Designing a minibinder against an Erwiniaceae ankyrin repeat protein

The surface covered by the binder was a stretch of helices and loops on an ankyrin repeat domain-containing protein from Erwiniaceae, where acidic side chains lay among aromatic and aliphatic ones. All structures and binding outcomes described here came from computation, and none was measured.

Target sequence: MNTQATSKIEDYKYKRFTSFDAVDDDIFVFNRENMTPLFFNADDAVLAKKHIKAGLSVHHKDVYERTPLFYSKDVKSQVLIKSGADVNACDKYGRTPLFYALKNDDFATIYTLLLNRADLDIISDLLEDELNERALSIKYDIEDEIL

Starting binder, 94 residues: GRSLDLLSAASAILLFVLRRLGSRKEEIRAYKEVYEGYDPEETEELRKEYKKAKEEGDEEKAKEAAKKMLDILYSLLSPETQEKVKDARDAAFE

This is the structural model for those sequences.
Amino acid sequence: MNTQATSKIEDYKYKRFTSFDAVDDDIFVFNRENMTPLFFNADDAVLAKKHIKAGLSVHHKDVYERTPLFYSKDVKSQVLIKSGADVNACDKYGRTPLFYALKNDDFATIYTLLLNRADLDIISDLLEDELNERALSIKYDIEDEIL
Amino acid sequence: GRSLDLLSAASAILLFVLRRLGSRKEEIRAYKEVYEGYDPEETEELRKEYKKAKEEGDEEKAKEAAKKMLDILYSLLSPETQEKVKDARDAAFE
């Protein structure tokens, strides 16, 4: 496994909510990486629903061309997708949210993304052979269950 | 996944229970049953209780909150699936 790629995944996956200037419940602010509050709290689906209802965009891209979906887990990912997030959005490295879920072995998020038709073909050339074969096997099993 | 830091406690325990089904297709089907019916509002207060208890090091309160969250998620499974994983659910907090 590529150690450098693993380190990058952990850095972005565990990024904490960083400070940004919020003024009296104003959530329309950005941090240094051009992230809104919707990018943070990876496992807080209820907060995500509140932010979306208040007008924060699921399509906003940070400096890496990533949307909030790239940084979310399981149920929050579901909330974002139901609110129109692009399951197949690509960051500046050509990677999708599914790429990072696979690298992190995050089965709940992998299942959520594939159940919502995440396209493995976009990233198949970016994955190590063994991981790609496993991802294809999971995709095949999910496609059987969607019908 | 050797760390549970990627999932809420209830989701992690649900997936652990579902792996006792012995087949990825059955696991995916069961996950979909919960995924389609789950409203995070129903467990929000328990999720907050769990996180606070973990921050305070109160493992007994954390365990109680996690058990209640699992019971809610478990109730969304079909009766067939519930029966298949009942022993694993009961053993999850031993």

Each mutant was built on the best design so far, called the template, and compared with it. Residues belong to the binder unless marked as the target's.

1. L7Y changed a loop leucine that grazed target K73, D74 and D106, and E41N a helix 3 glutamate resting on target V46. The binder bearing both was predicted to fall far short of the template. It could not be placed reliably on the target, so neither substitution could be singled out.

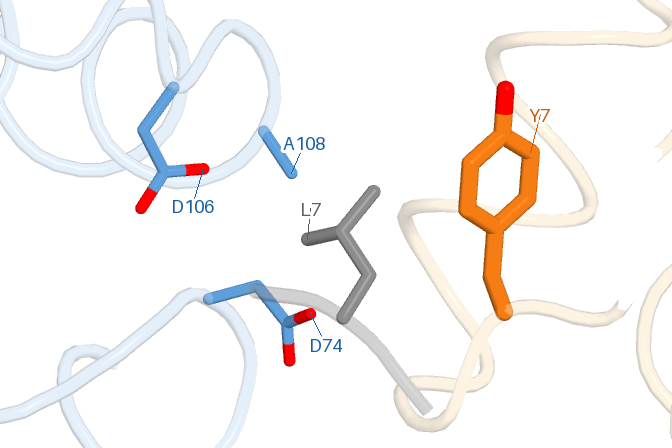
L7Y laid onto the earlier design's pose near target D74, D106 and A108, with the old side chain gray, the new one orange and target residues blue. Here and below, any dashes link polar atoms that lie close in one sampled model; the text goes by what most predictions agree on, which may be fewer bonds.

2. S8I, I28W and Y38P replaced a loop serine brushing target D74, a helix 2 isoleucine nestled among target Y111, D141, I142 and E145, and a loop tyrosine against target V75. By prediction, the set probably impaired binding severely. No dependable pose emerged. Tryptophan may have crowded the isoleucine's site, though the other substitutions were also suspects.

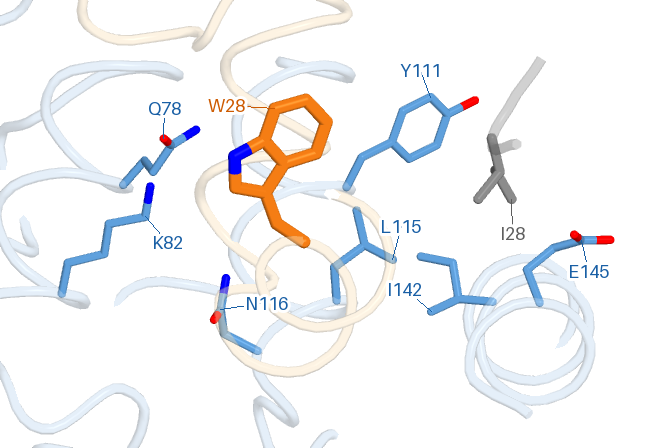
I28W laid onto the earlier design's pose, with target Y111, L115, I142 and E145.

3. L6H altered a loop leucine that lay against target Y14 and made a backbone hydrogen bond to target K73, while A88V altered a helix 5 alanine with no lasting target contact. Predicted affinity was higher than the template's. Neither new residue held onto the target, but L15 gained contact with target Y111, suggesting an indirect effect. This mutant became the template.

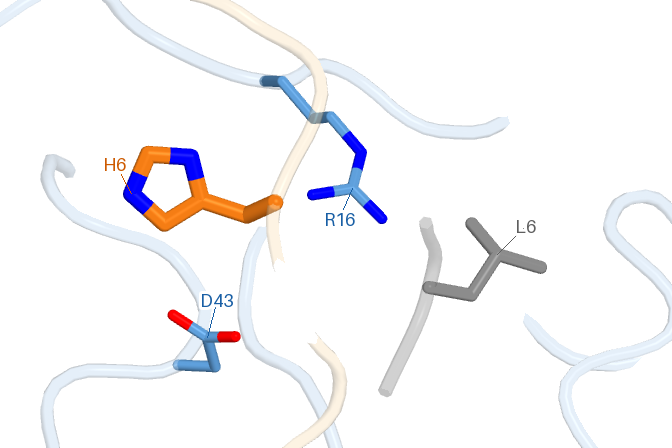
L6H near target R16 and D43, with the old binder laid onto the new pose.

4. A9Y, E27N, Y31I and E41K came together. A9 skimmed target D74, E27 hydrogen-bonded to target Y111, and E41 touched target V46. Y31, in helix 2, lay against target A108, Y111 and L115 and hydrogen-bonded to target Q78, T112 and the A108 backbone. In the model, the change seemed to hurt greatly, leaving no trustworthy pose. Isoleucine lacks tyrosine's ring and hydroxyl, one plausible cause among several.

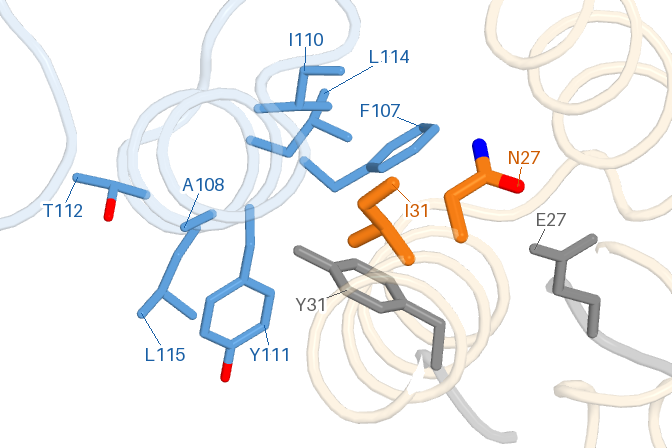
Y31I and E27N beside target A108, Y111, T112 and L115.

5. L4P and D5R fell in the N-terminal loop, where neither original residue kept contact with the target. The computed outcome was strongly negative for binding. The new residues also stayed clear, and E41 lost touch with target V46. These contacts did little to explain so large a drop.

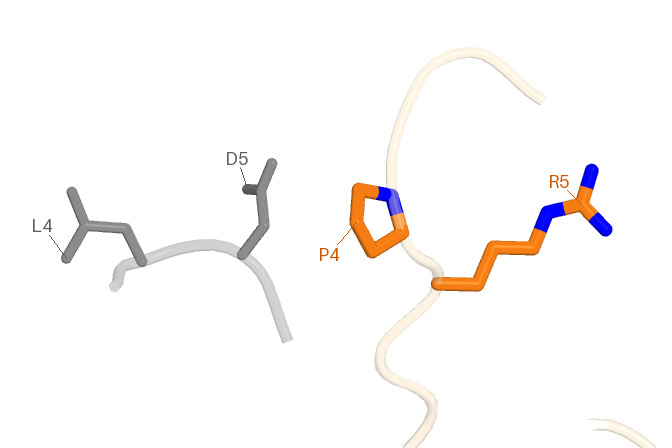
D5R and L4P, with the old binder laid onto the new pose and no target residue close enough to draw.

6. A12G changed a helix 1 alanine whose backbone hydrogen-bonded to target D74, and E27M a helix 2 glutamate that leaned on and hydrogen-bonded to target Y111. The binder bearing this pair badly underperformed the template in prediction. Its placement was uncertain, so the result counted against the combination without settling the merit of either substitution.

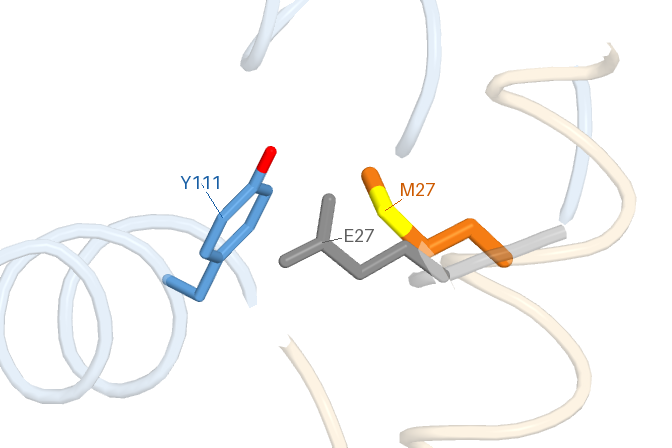
E27M beside target Y111.

7. H6D replaced a histidine without stable target contacts. R24I replaced a helix 2 arginine that hydrogen-bonded to target S137, touched target I138 and formed a salt bridge with target D141. Computation indicated that the pair probably weakened binding a great deal, and gave no credible pose. Removing a positive charge and adding a negative one may both have suited this acidic surface poorly.

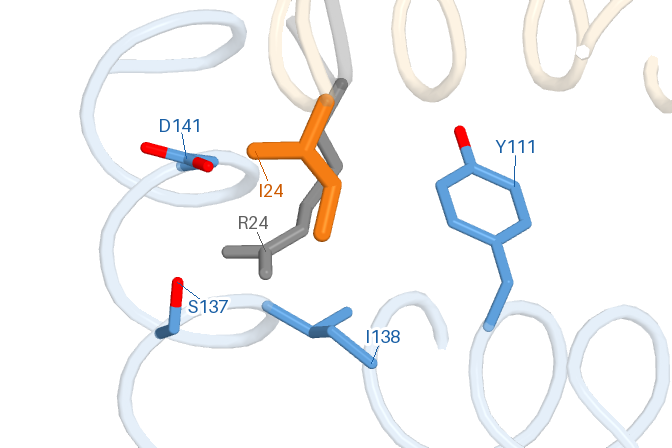
R24I with target Y111, S137, I138 and D141.

8. R2L, A9G, A12G and E44D were combined. R2 had no regular target partner, A9 grazed target D74, and A12 bonded to it through the backbone. E44, in helix 3, touched target V46 but sat near the like charge of target D44. Modelled affinity was higher, and all four substitutions entered the template. Both glycines were at most marginal contacts, the binder's D44 kept the glutamate's neighbors, and L15 gained target F107. The glycines may have let helix 1 settle differently, but no substitution was isolated. A12G was evidently tolerable in this company.

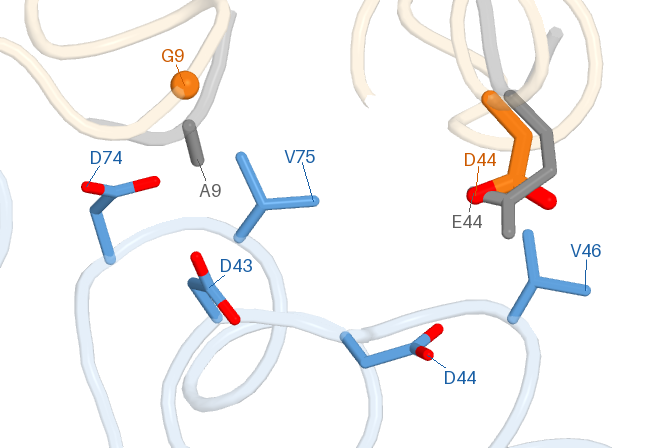
E44D and A9G with target D43, D44, V46, D74 and V75.

9. R24K, K25E and E41D each altered a salt-bridging residue, their respective partners being target D141, D144 and K49. The change seemed to hurt predicted binding badly. No convincing pose was found. Glutamate at position 25 would have faced target carboxylates, making repulsion a likely contributor, and lysine may have been an imperfect stand-in for arginine's broad hydrogen-bonding group.

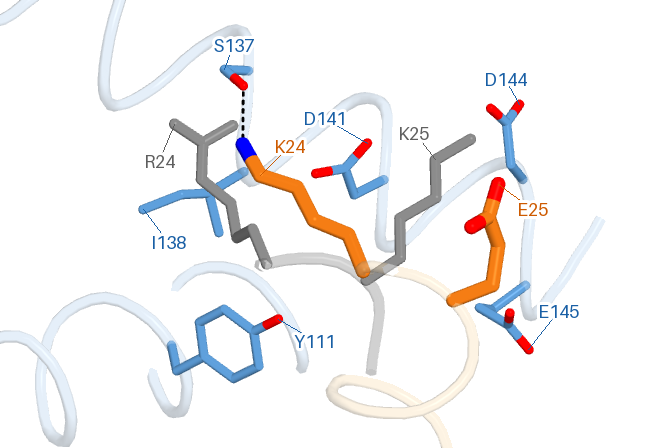
R24K and K25E facing target S137, D141, D144 and E145.

10. K25M, E41N and R47K replaced the partners of target D144, K49 and D44, respectively. The computed result against the template was heavily negative. M25 still touched target D141, N41 only brushed target V46 and K49, and K47 hydrogen-bonded to the backbone of target D43. All these positions had lost their salt bridges, which probably explained the drop. Even keeping the positive charge at 47 did not preserve its pairing.

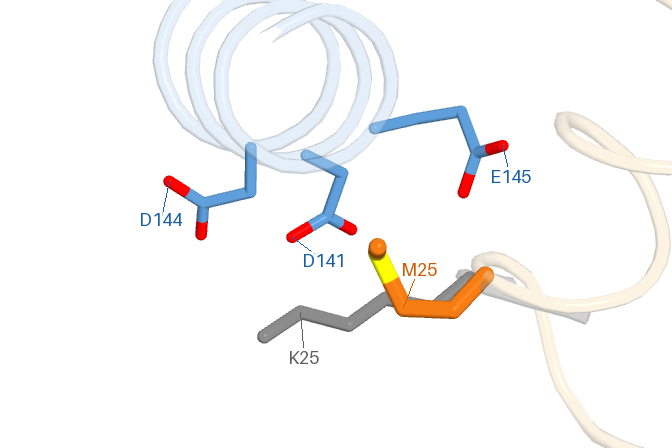
K25M near target D141, D144 and E145.

11. K32A shortened a helix 2 lysine lying across target L115 and I146, and D44T replaced the aspartate beside target V46 and D44. The binder bearing both was predicted to underperform the template. A32 retained its neighbors, but T44 hardly reached target V46, and L15 lost target F107 as contacts shifted along helix 2. Looser packing may have outweighed any relief from charge repulsion.

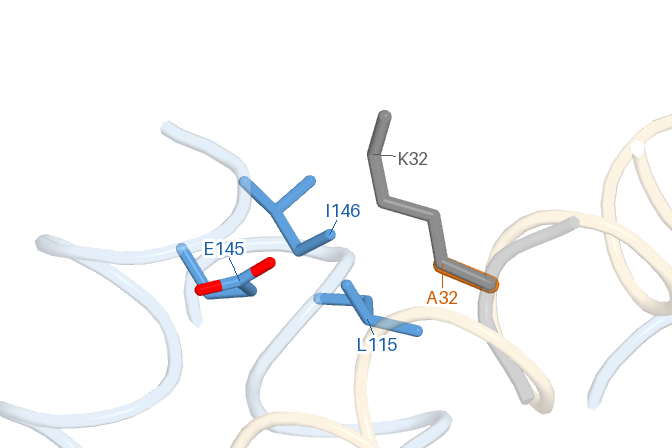
K32A with target L115, E145 and I146.

12. L15D changed the helix 1 leucine seated against target F107, A108 and Y111, and D39N a loop aspartate paired with target K49. According to the model, they probably impaired binding greatly. D15 only skimmed target F107, and N39 lost its salt bridge. A carboxylate on a hydrophobic patch is costly to strip of water, so L15D was a plausible cause, though not a separable one.

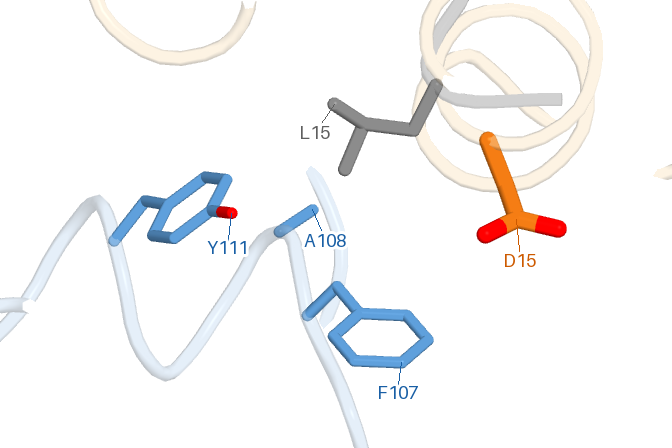
L15D against target F107, A108 and Y111.

13. I28P, R29Q and Y38W replaced the isoleucine beside target Y111 and I142, a helix 2 arginine salt-bridged to target E145, and the tyrosine on target V75. Expected affinity was far lower than the template's. P28 lost target Y111, Q29 made only glancing contacts, and W38 stayed on target V75. Proline may have distorted helix 2, consistent with R24 and K25 also losing some packing.

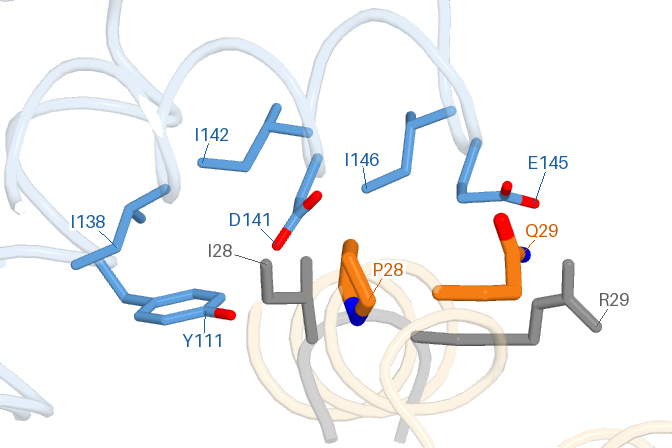
I28P and R29Q with target Y111, I142, E145 and I146.

14. R19K, E27D and R29K all conserved charge. R19, in helix 1, grazed target F107, E27 bonded to target Y111, and R29 paired with target E145. The change seemed to hurt computed binding. K19 settled against target F107, but D27 scarcely reached target Y111, and K29 touched target E145 without a salt bridge. Side-chain reach and shape apparently mattered as well as charge.

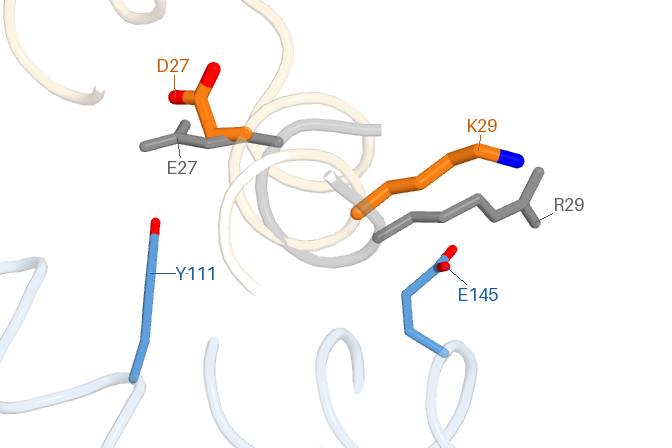
R29K and E27D beside target E145 and Y111.

15. S11K replaced a helix 1 serine hydrogen-bonded to target D74, and D44L the aspartate touching target V46. The computed outcome was sharply negative for binding, with no reliable pose. Lysine might have complemented target D74 in charge, but could have been too long for a site so near the binder's backbone. Leucine's share of the loss remained unknown.

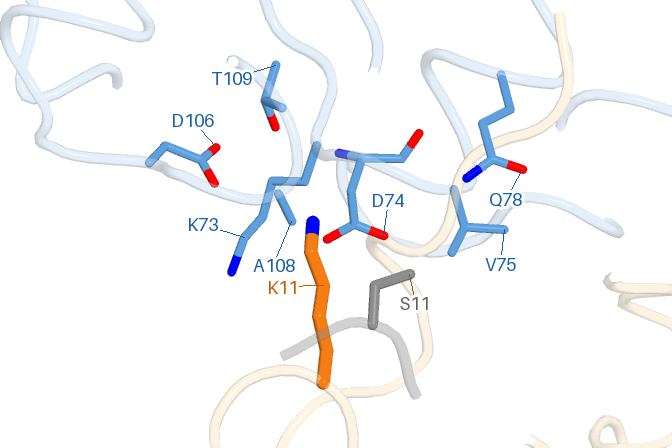
S11K laid onto the earlier design's pose, with target K73, D74, V75 and Q78.

16. E26A and R29H changed a helix 2 glutamate that made no persistent target contact and the arginine paired with target E145. The binder bearing them outperformed the template in prediction and replaced it. A26 stayed off the target, H29 lay against and hydrogen-bonded to target E145, and K32 gained that glutamate too. A salt bridge at 29 was therefore dispensable. Histidine may have fitted better than glutamine or lysine, or removing E26 may have eased repulsion from the acidic surface.

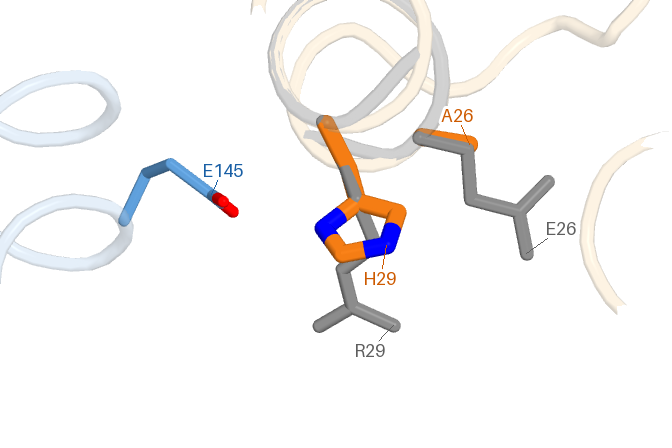
R29H and E26A with target E145.

17. G1D, A10N, I28M and Y31F were combined. G1 brushed target D105, the backbone of A10 bonded to target D74, I28 sat among target Y111, D141, I142 and E145, and Y31 hydrogen-bonded to target Q78, A108 and T112. The modelled set probably reduced binding steeply. D1 left the target and N10 kept its bond. M28 retained only target Y111 and I142, while H29 lost target E145. F31 preserved the ring contacts but no hydrogen bonds, suggesting that the missing hydroxyl contributed.

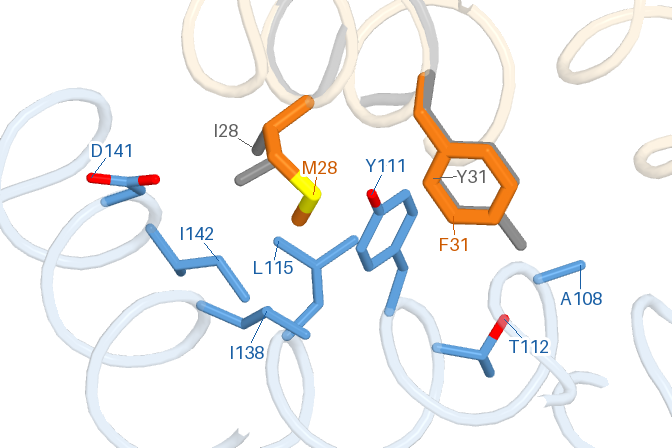
Y31F and I28M with target A108, Y111, T112, L115 and I142.

18. E27M, Y38H and L76I replaced the glutamate bonded to target Y111, the tyrosine on target V75, and a helix 4 leucine without lasting target contact. Predicted affinity was higher, and this mutant became the template. M27 lay against target Y111 without a hydrogen bond, H38 kept target V75, and I76 stayed off the interface. S11 switched its side-chain bond to target Q78, while the backbones of G12 and Y35 bonded to target D74 and K82, respectively. Methionine may have suited the aromatic ring, but E27M had also appeared in mutant 6, so its value probably depended on context.

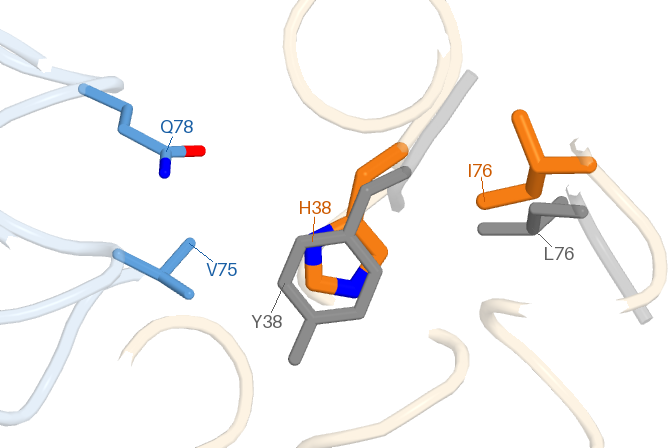
Y38H and L76I, with target V75 and Q78.

Mutant 18 was the best design overall, with a confidently modelled interface and predicted binding far better than at the start. It carried R2L, L6H, A9G, A12G, E26A, E27M, R29H, Y38H, E44D, L76I and A88V.

Final binder: GLSLDHLSGASGILLFVLRRLGSRKAMIHAYKEVYEGHDPEETDELRKEYKKAKEEGDEEKAKEAAKKMLDILYSILSPETQEKVKDVRDAAFE

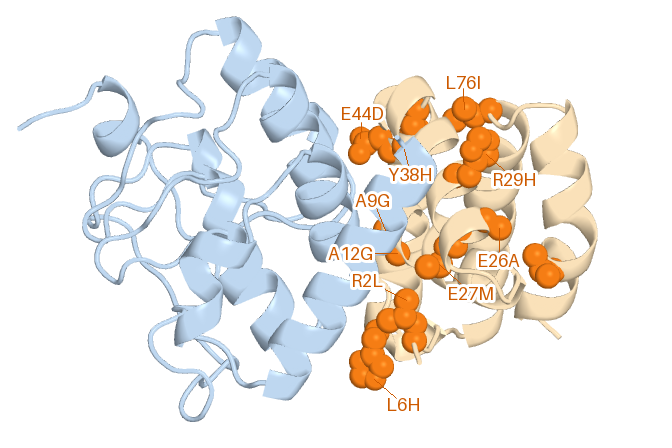
The final complex, with the target pale blue, the binder pale orange and side chains that differ from the start as orange spheres.

Because substitutions always came in groups, the lessons for single positions remained inferences. The predictions favored a hydrophobic core of L15, M27, I28 and Y31 around target Y111, with L15 also covering target F107 and A108. Position 31 appeared to need tyrosine, whose hydroxyl bonded to target Q78, T112 and the A108 backbone. K32 and Y35 extended this face toward target L115 and N116. Small residues at 9 to 12 presented their backbone to target D74.

Around that core, the predictions favored complementary polar partners: R24 and K25 for target D141 and D144, H29 for target E145, R47 and K51 for target D43 and D44, and D39 for target K49. They also favored keeping E41 and an acidic residue at 44 against target V46, despite the nearby like charge. The substitutions to avoid were those putting a carboxylate at 15 or 25, a long side chain at 11, a short polar one at 27, or proline, tryptophan or methionine at 28, along with those removing the hydroxyl at 31 or the arginines at 24 and 47.